Side-chain swaps in a minibinder for a DUF4259 protein

The starting design is a helical minibinder of 76 residues, and its target is a DUF4259 domain-containing protein from Oxalobacteraceae. All structures and binding outcomes here are computed predictions, with no laboratory measurement behind them.

Target sequence: MGTWAIGPYGNDCAQDWVEDLQESKDLYFIEETLGNVLASEGAQELEAPYGEEGIAAAETLARLEGKGAAADEDTGEVDEWVTAVRPKYKHRPDLVEKAGRVLDLVLSEASELRQLWEEAEEYADWRASVEGIKARLAS

Starting design: QSIREDIEYFKREVERLESPLQLKYLALIVRMKVLRYKKEGRRKAIPYYHELSTKMSVEELRAEVREAIRALEALQ

Backbone model:
Amino acid sequence: MGTWAIGPYGNDCAQDWVEDLQESKDLYFIEETLGNVLASEGAQELEAPYGEEGIAAAETLARLEGKGAAADEDTGEVDEWVTAVRPKYKHRPDLVEKAGRVLDLVLSEASELRQLWEEAEEYADWRASVEGIKARLAS
Amino acid sequence: QSIREDIEYFKREVERLESPLQLKYLALIVRMKVLRYKKEGRRKAIPYYHELSTKMSVEELRAEVREAIRALEALQ
């Protein structure tokens, strides 16, 4: 179903998000993505595509903060972008706080993406991956 | 992965999946692939996904996936 790995970039939605990221030279696309997800706080549902984008944005911010997970076959384009942007990057505690809230929403009962993963045997692994992003951002 | 490999994968998945939620999400993924091969923005698929959220039956969702696969086949 368009997902080949539990990690933040191991799905088609995230990879398309990363493709759009390449057109950005600053943090605006990440900020916009986090804000779009947070528009669903208090709502009955966060739709799965926004959940995937939220996870990708949070991990990308973690990578800018020097707190990203190890590189793998899915991170090449993101890591190129991060390398290009990082010389101008300064710590953004406001975005770190927003990313934490985004990940909380993704992990909540309102999350369609969580419901999708609850139908899979890999739910616990997926949940641990998302919580790992949150822990790394808080570290 | 080539468009042909994508089509073969999606054809297997549409017949295998029994969950309405999984089929709804698969329909989105196939439409995003169509947009990717047309070099168009993936956000054009979001209104389509919202429309699917009106609680279509399993068979209606399967038909949506098959129609999306046909759109992908037309790009070959």

The binder lies across an acidic face of the target, mainly using its second and third helices. Along helix 2, Leu21, Tyr25 and Leu28 rest against a stretch that includes the target's Leu116, Ala48 and Pro49, while Lys24, Lys33 and Arg36 form salt bridges with target carboxylates. Helix 3 adds salt bridges from Arg42 and Arg43, and hydrogen bonds from Tyr49 and His50. Each variant is compared with the template, the best design up to that point.

Problem: What does R43K do in binder helix 3?

Solution: R43K is computed to be neutral. Arg43 forms a salt bridge with the target's Glu53, whereas lysine only grazes Asp20 and Glu53. Keeping a positive charge near these acids may be enough, and the template stays as it is.

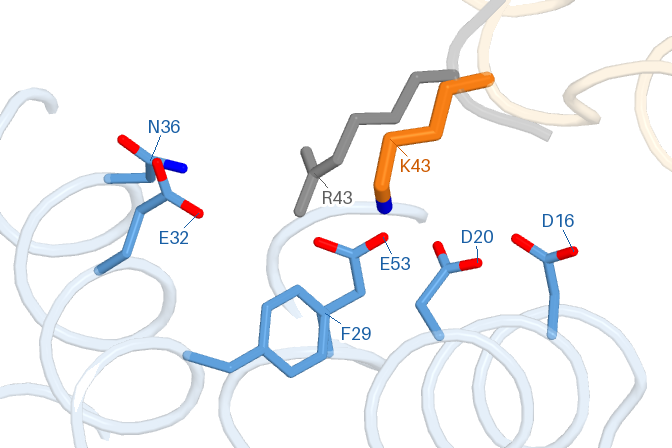
R43K near the target's Asp20 and Glu53, with the old side chain gray, the new one orange and target residues blue. Only one of the repeated predictions is pictured each time, with dashes for its possible hydrogen bonds; the description keeps to bonds found in a majority of the models.

Problem: How does Q22L fare near the start of binder helix 2?

Solution: Q22L makes no real difference to predicted binding and is not kept. Glutamine lies against the target's Met1, and leucine holds that contact while also touching Glu119. The site seems to accept either a polar or a nonpolar side chain.

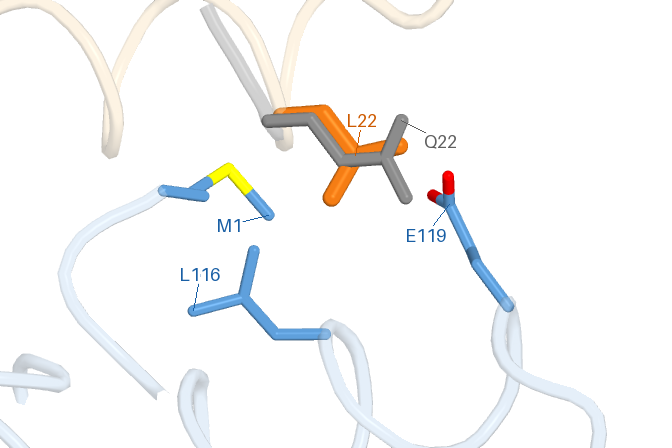
Q22L beside the target's Met1, Leu116 and Glu119.

Problem: What happens with R36L, further along the same helix?

Solution: The computed result for R36L is about level with the template, which stands. Arginine's salt bridges to the target's Asp16 and Glu19 give way to a faint contact with Glu19. The binder's Arg42 picks up Asp16 while letting go of Glu53, so a neighbor may partly cover the loss.

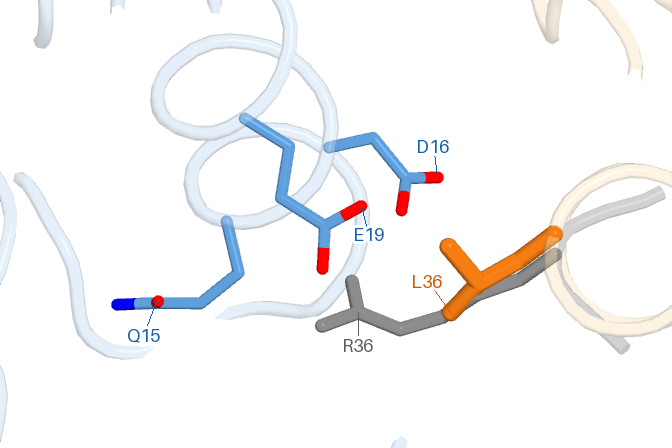
R36L with the target's Gln15, Asp16 and Glu19.

Problem: What comes of combining L21R and R43N?

Solution: Together, L21R and R43N are computed to be unfavorable and are dropped. Arg21 retains leucine's contacts with the target's Glu112, Gln115 and Leu116, adding salt bridges to Glu45 and Glu112 and a hydrogen bond to Gln115. Asn43 loses the bridge to the target's Glu53 and finds no lasting partner. Either swap could be responsible.

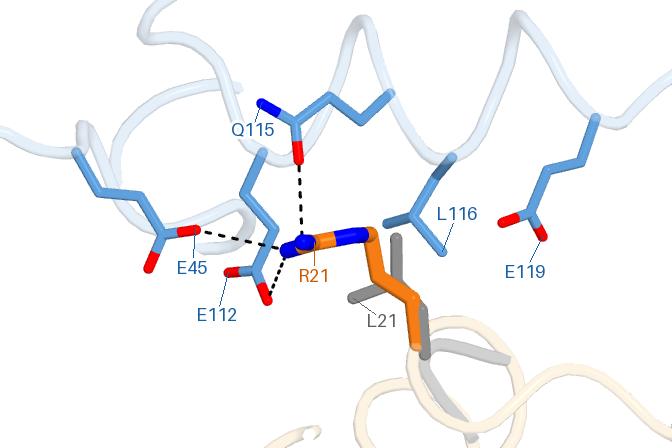
L21R among the target's Glu45, Glu112, Gln115 and Leu116.

Problem: What does L21K do on its own?

Solution: L21K is computed to be unfavorable, so leucine stays. Leucine fits against the target's Glu112, Gln115 and Leu116, but lysine touches only Gln115. Despite the nearby acids, a compact nonpolar fit appears to be worth more here than a positive charge.

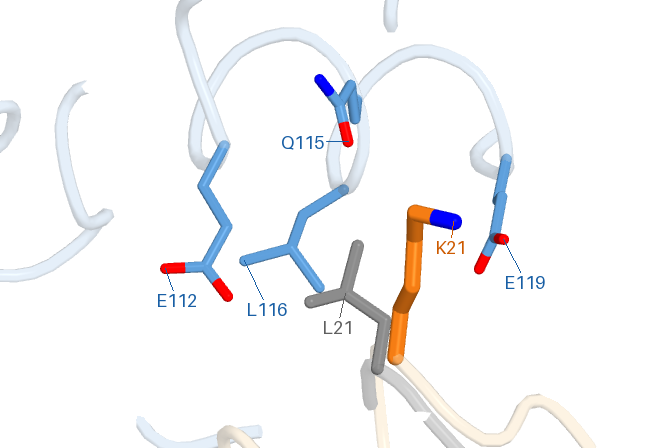
L21K near the target's Glu112, Gln115 and Leu116.

Problem: How does a variant with I29E and Y37R compare?

Solution: The pairing of I29E and Y37R is computed to be favorable and becomes the template. Ile29 touches the target's Gly2 and Asp12, while glutamate keeps only Gly2. Binder position 37 has no stable target contact with either side chain. Elsewhere, the binder's Tyr25 gains a hydrogen bond to the target's Glu52, but that bond also appears in variants that do not improve. The contacts leave the gain unexplained, and neither swap can be credited alone.

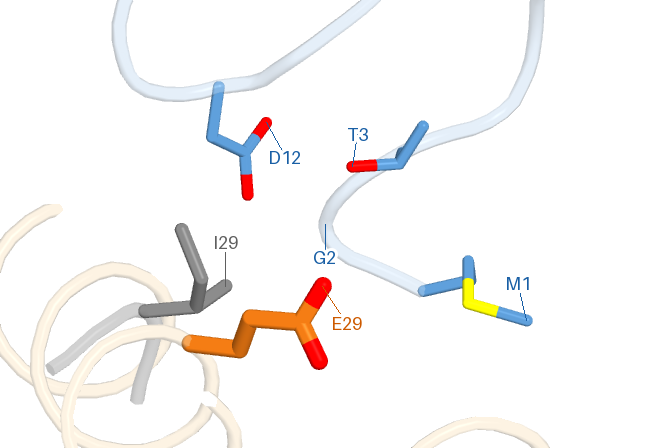
I29E beside the target's Met1, Gly2, Thr3 and Asp12.

Problem: What is the effect of K44S in binder helix 3?

Solution: K44S leaves the prediction essentially unchanged and is not adopted. Neither lysine nor serine makes lasting contact with the target, so there is probably little to gain or lose here.

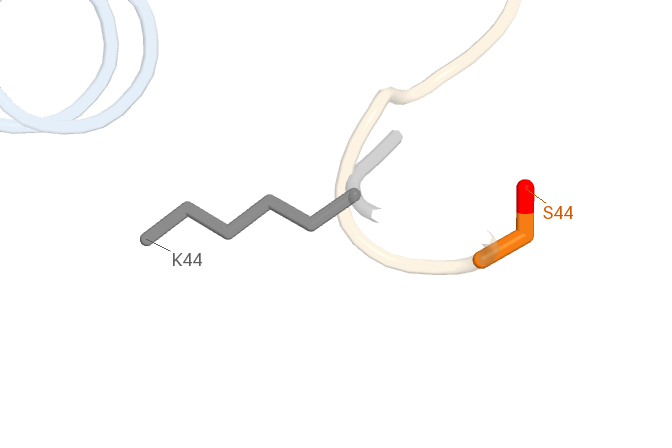
K44S, with the old binder laid onto the new pose and no target residue close enough to draw.

Problem: And K33M, in binder helix 2?

Solution: K33M is also computed to be neutral, and the template keeps its lysine. The salt bridge to the target's Asp12 disappears, and methionine merely brushes Met1. That bridge seems dispensable, perhaps because water competes well for such charged groups.

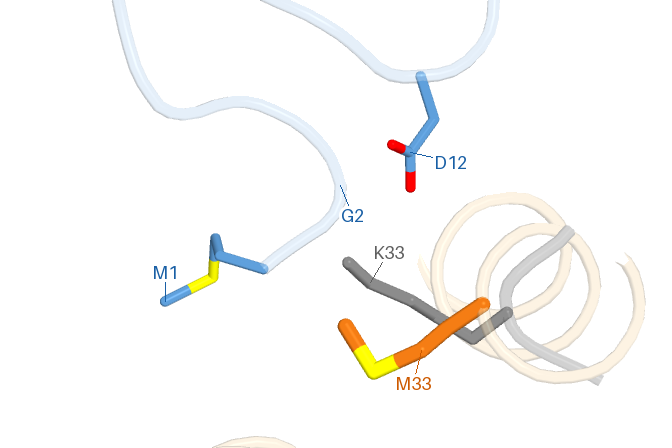
K33M near the target's Met1, Gly2 and Asp12.

Problem: What does L21Y do at the start of binder helix 2?

Solution: L21Y is computed to be strongly unfavorable and is discarded. Tyrosine touches the same target residues as leucine: Glu112, Gln115 and Leu116. Further along the helix, however, the binder's Lys33 and Arg36 lose their salt bridges to the target's Asp12 and Asp16. The larger ring may disturb how the helix sits.

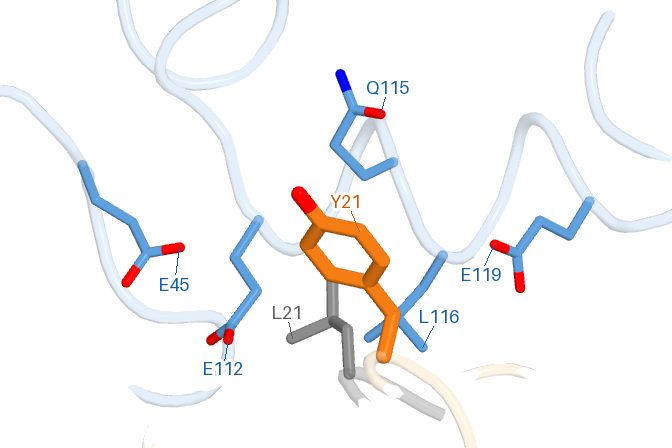
L21Y among the target's Glu112, Gln115, Leu116 and Glu119.

Problem: How does R4E fare in binder helix 1?

Solution: For R4E, the computed outcome roughly matches the template, which is retained. Neither side chain engages the target. Even beside an acidic partner, reversing a charge seems to matter little this far from the interface.

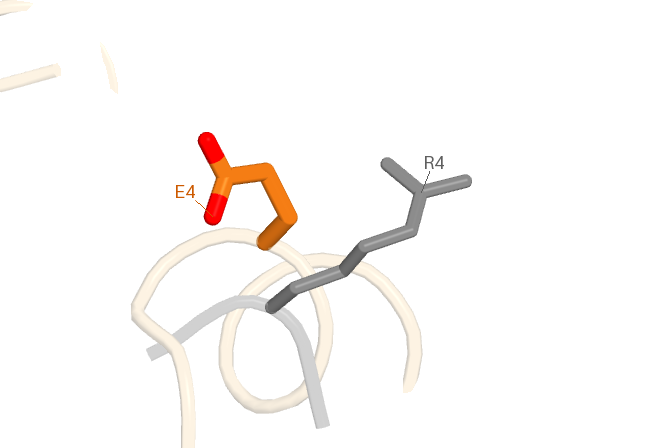
R4E, with no target residue near enough to be shown.

Problem: What follows from I46F in binder helix 3?

Solution: I46F is computed to be favorable and joins the template. Isoleucine touches only the target's Pro49, whereas phenylalanine reaches Cys13, Pro49, Tyr50 and Glu53. The broad ring probably fills space that isoleucine leaves open, and proline and tyrosine are both good partners for an aromatic surface.

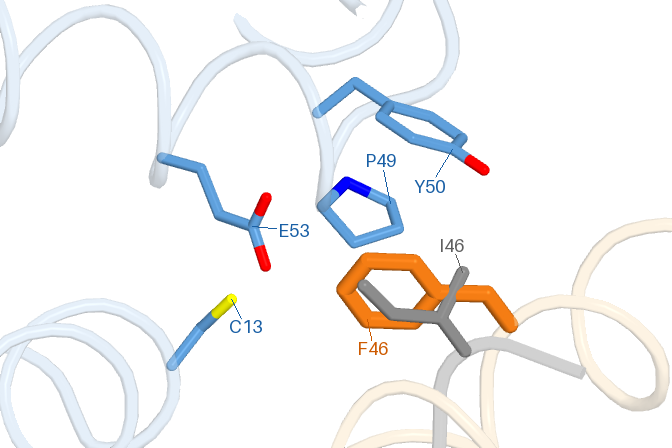
I46F with the target's Cys13, Pro49, Tyr50 and Glu53.

Problem: What does L28M do in the middle of binder helix 2?

Solution: The computed effect of L28M is unfavorable, and leucine remains. Both side chains rest on the target's Pro49, so the contacts do not explain the difference. One possibility is that flexible methionine gives up more freedom to make the same contact.

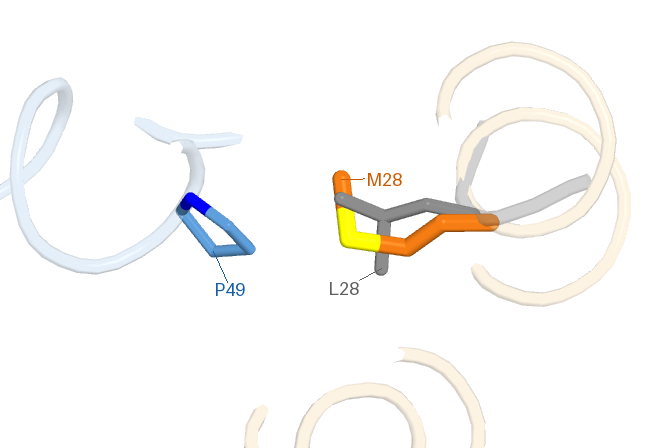
L28M next to the target's Pro49.

Problem: How does Y25L fare one turn earlier?

Solution: Y25L is computed to be strongly unfavorable and is set aside. Tyrosine lies against the target's Ala48 and Leu116 and hydrogen-bonds to Glu52, while leucine keeps only Leu116. The site appears to need tyrosine's reach, with a ring for the nonpolar surface and a hydroxyl for the acid, though this swap cannot separate the two roles.

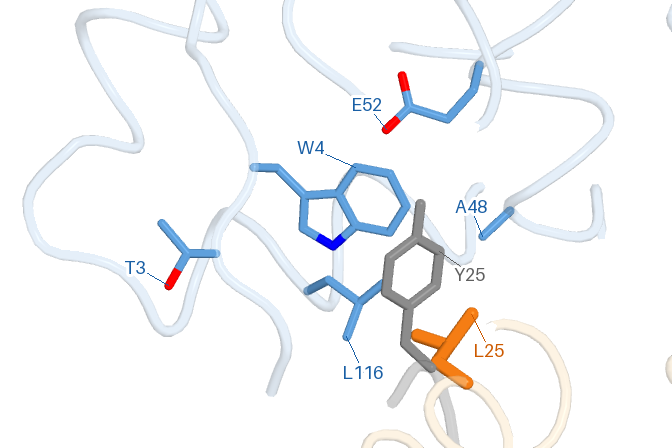
Y25L among the target's Trp4, Ala48, Glu52 and Leu116.

Problem: What happens when L28I and M32E are made together?

Solution: L28I with M32E is computed to be unfavorable by a wide margin, and neither is kept. Leu28 touches the target's Pro49 and Met32 its Cys13, but both replacements lose steady contact. The binder shifts, and its Tyr25 gives up the hydrogen bond to the target's Glu52. Glutamate may be repelled by the target's Asp12 and Asp16, and isoleucine's branching may fit poorly, but the share of each is unknown.

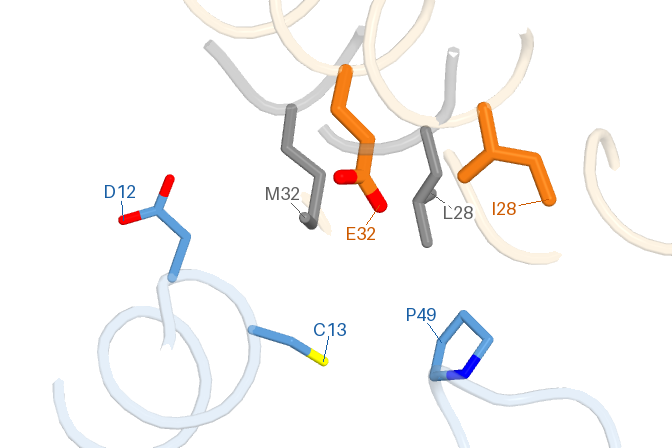
M32E and L28I near the target's Asp12, Cys13 and Pro49.

Problem: What is the result of Q22N with F46I?

Solution: Q22N and F46I are jointly computed to be unfavorable, so the template holds. Gln22 now hydrogen-bonds to the target's Glu119, and asparagine does likewise. Ile46 keeps the target's Tyr50 but loses phenylalanine's contacts with Cys13, Pro49 and Glu53. Given the earlier result for I46F alone, losing the ring is the likelier cause.

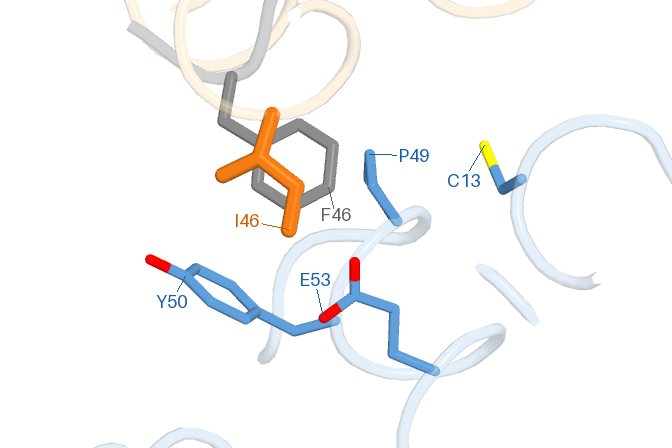
F46I beside the target's Cys13, Pro49, Tyr50 and Glu53.

Problem: What does M32R do in binder helix 2?

Solution: M32R is computed to be favorable and gives a new template. Methionine touches the target's Cys13, while arginine lies along Asp12, Cys13 and Asp16 and forms a salt bridge with Asp16. Its long stem seems to preserve the packing as its charge complements the acids. Nearby, the binder's Arg42 trades the target's Asp20 and Glu53 for Glu19, and its Arg43 gains contacts with the target's Phe29 and Thr33.

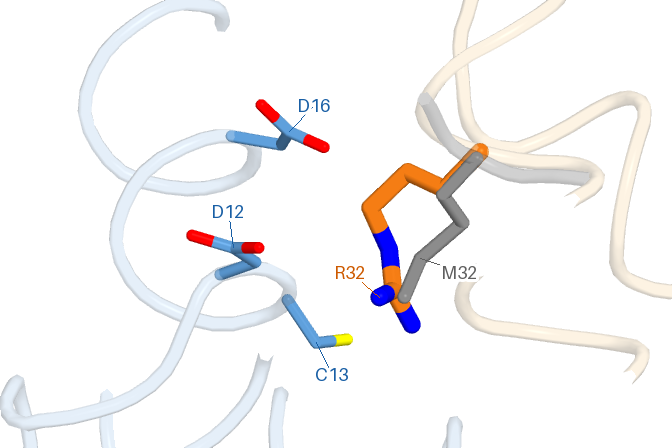
M32R with the target's Asp12, Cys13 and Asp16.

Problem: How does Y49R fare in binder helix 3?

Solution: Y49R is computed to be unfavorable and is not taken up. Tyrosine sits against the target's Glu47, Pro49 and Glu112, hydrogen-bonding to Glu112. Arginine instead bonds to the target's Ser40, Tyr50 and Asn36 backbone, and the binder's His50 loses its hydrogen bond to the target's Glu47. The new bonds apparently do not make up for leaving the ring's site.

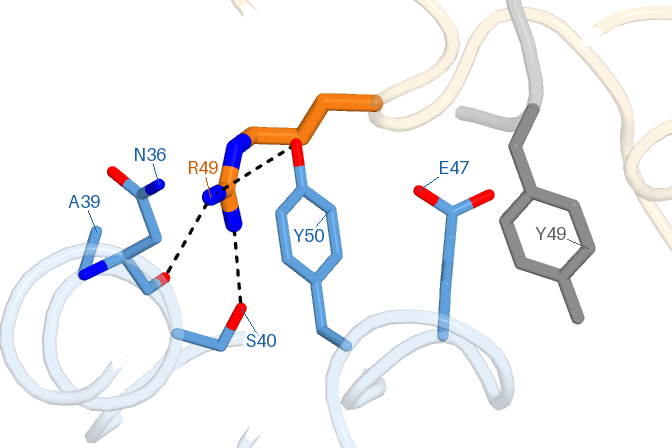
Y49R near the target's Asn36, Ser40, Glu47 and Tyr50, with the old binder laid onto the new pose.

The best design overall carries I29E, M32R, Y37R and I46F. It is computed to be far more favorable than the start, and its interface is predicted with confidence.

Final design: QSIREDIEYFKREVERLESPLQLKYLALEVRRKVLRRKKEGRRKAFPYYHELSTKMSVEELRAEVREAIRALEALQ

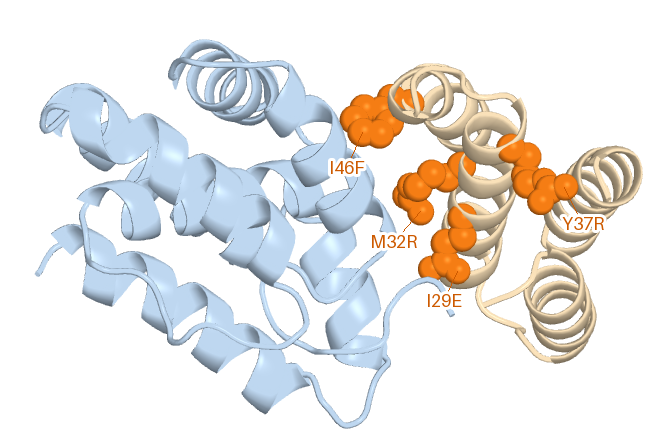
The final complex, with the target pale blue, the binder pale orange and side chains that differ from the start as orange spheres.

For this target, the predictions favor well-fitted nonpolar and aromatic side chains bordered by positive charge. On binder helix 2, they prefer leucine at 21 against the target's Leu116, tyrosine at 25 reaching its Ala48 and Glu52, and leucine at 28 on its Pro49. On helix 3, they prefer phenylalanine at 46 against the target's Pro49 and Tyr50, and tyrosine at 49 between its Glu47 and Glu112. Arginine is favored at binder position 32, facing the target's Asp12 and Asp16, while Glu29 and Arg37 are supported only as a pair.

Binder positions 4, 22, 33, 36, 43 and 44 each tolerate the single swap tried, so not every salt bridge looks essential. The predictions argue against lysine or tyrosine at 21, methionine at 28, replacing the rings at 25, 46 or 49 and, less certainly, an acid at 32. Although the target is acidic, added positive charge is favored where it preserves the packing, and not where it costs a close fit.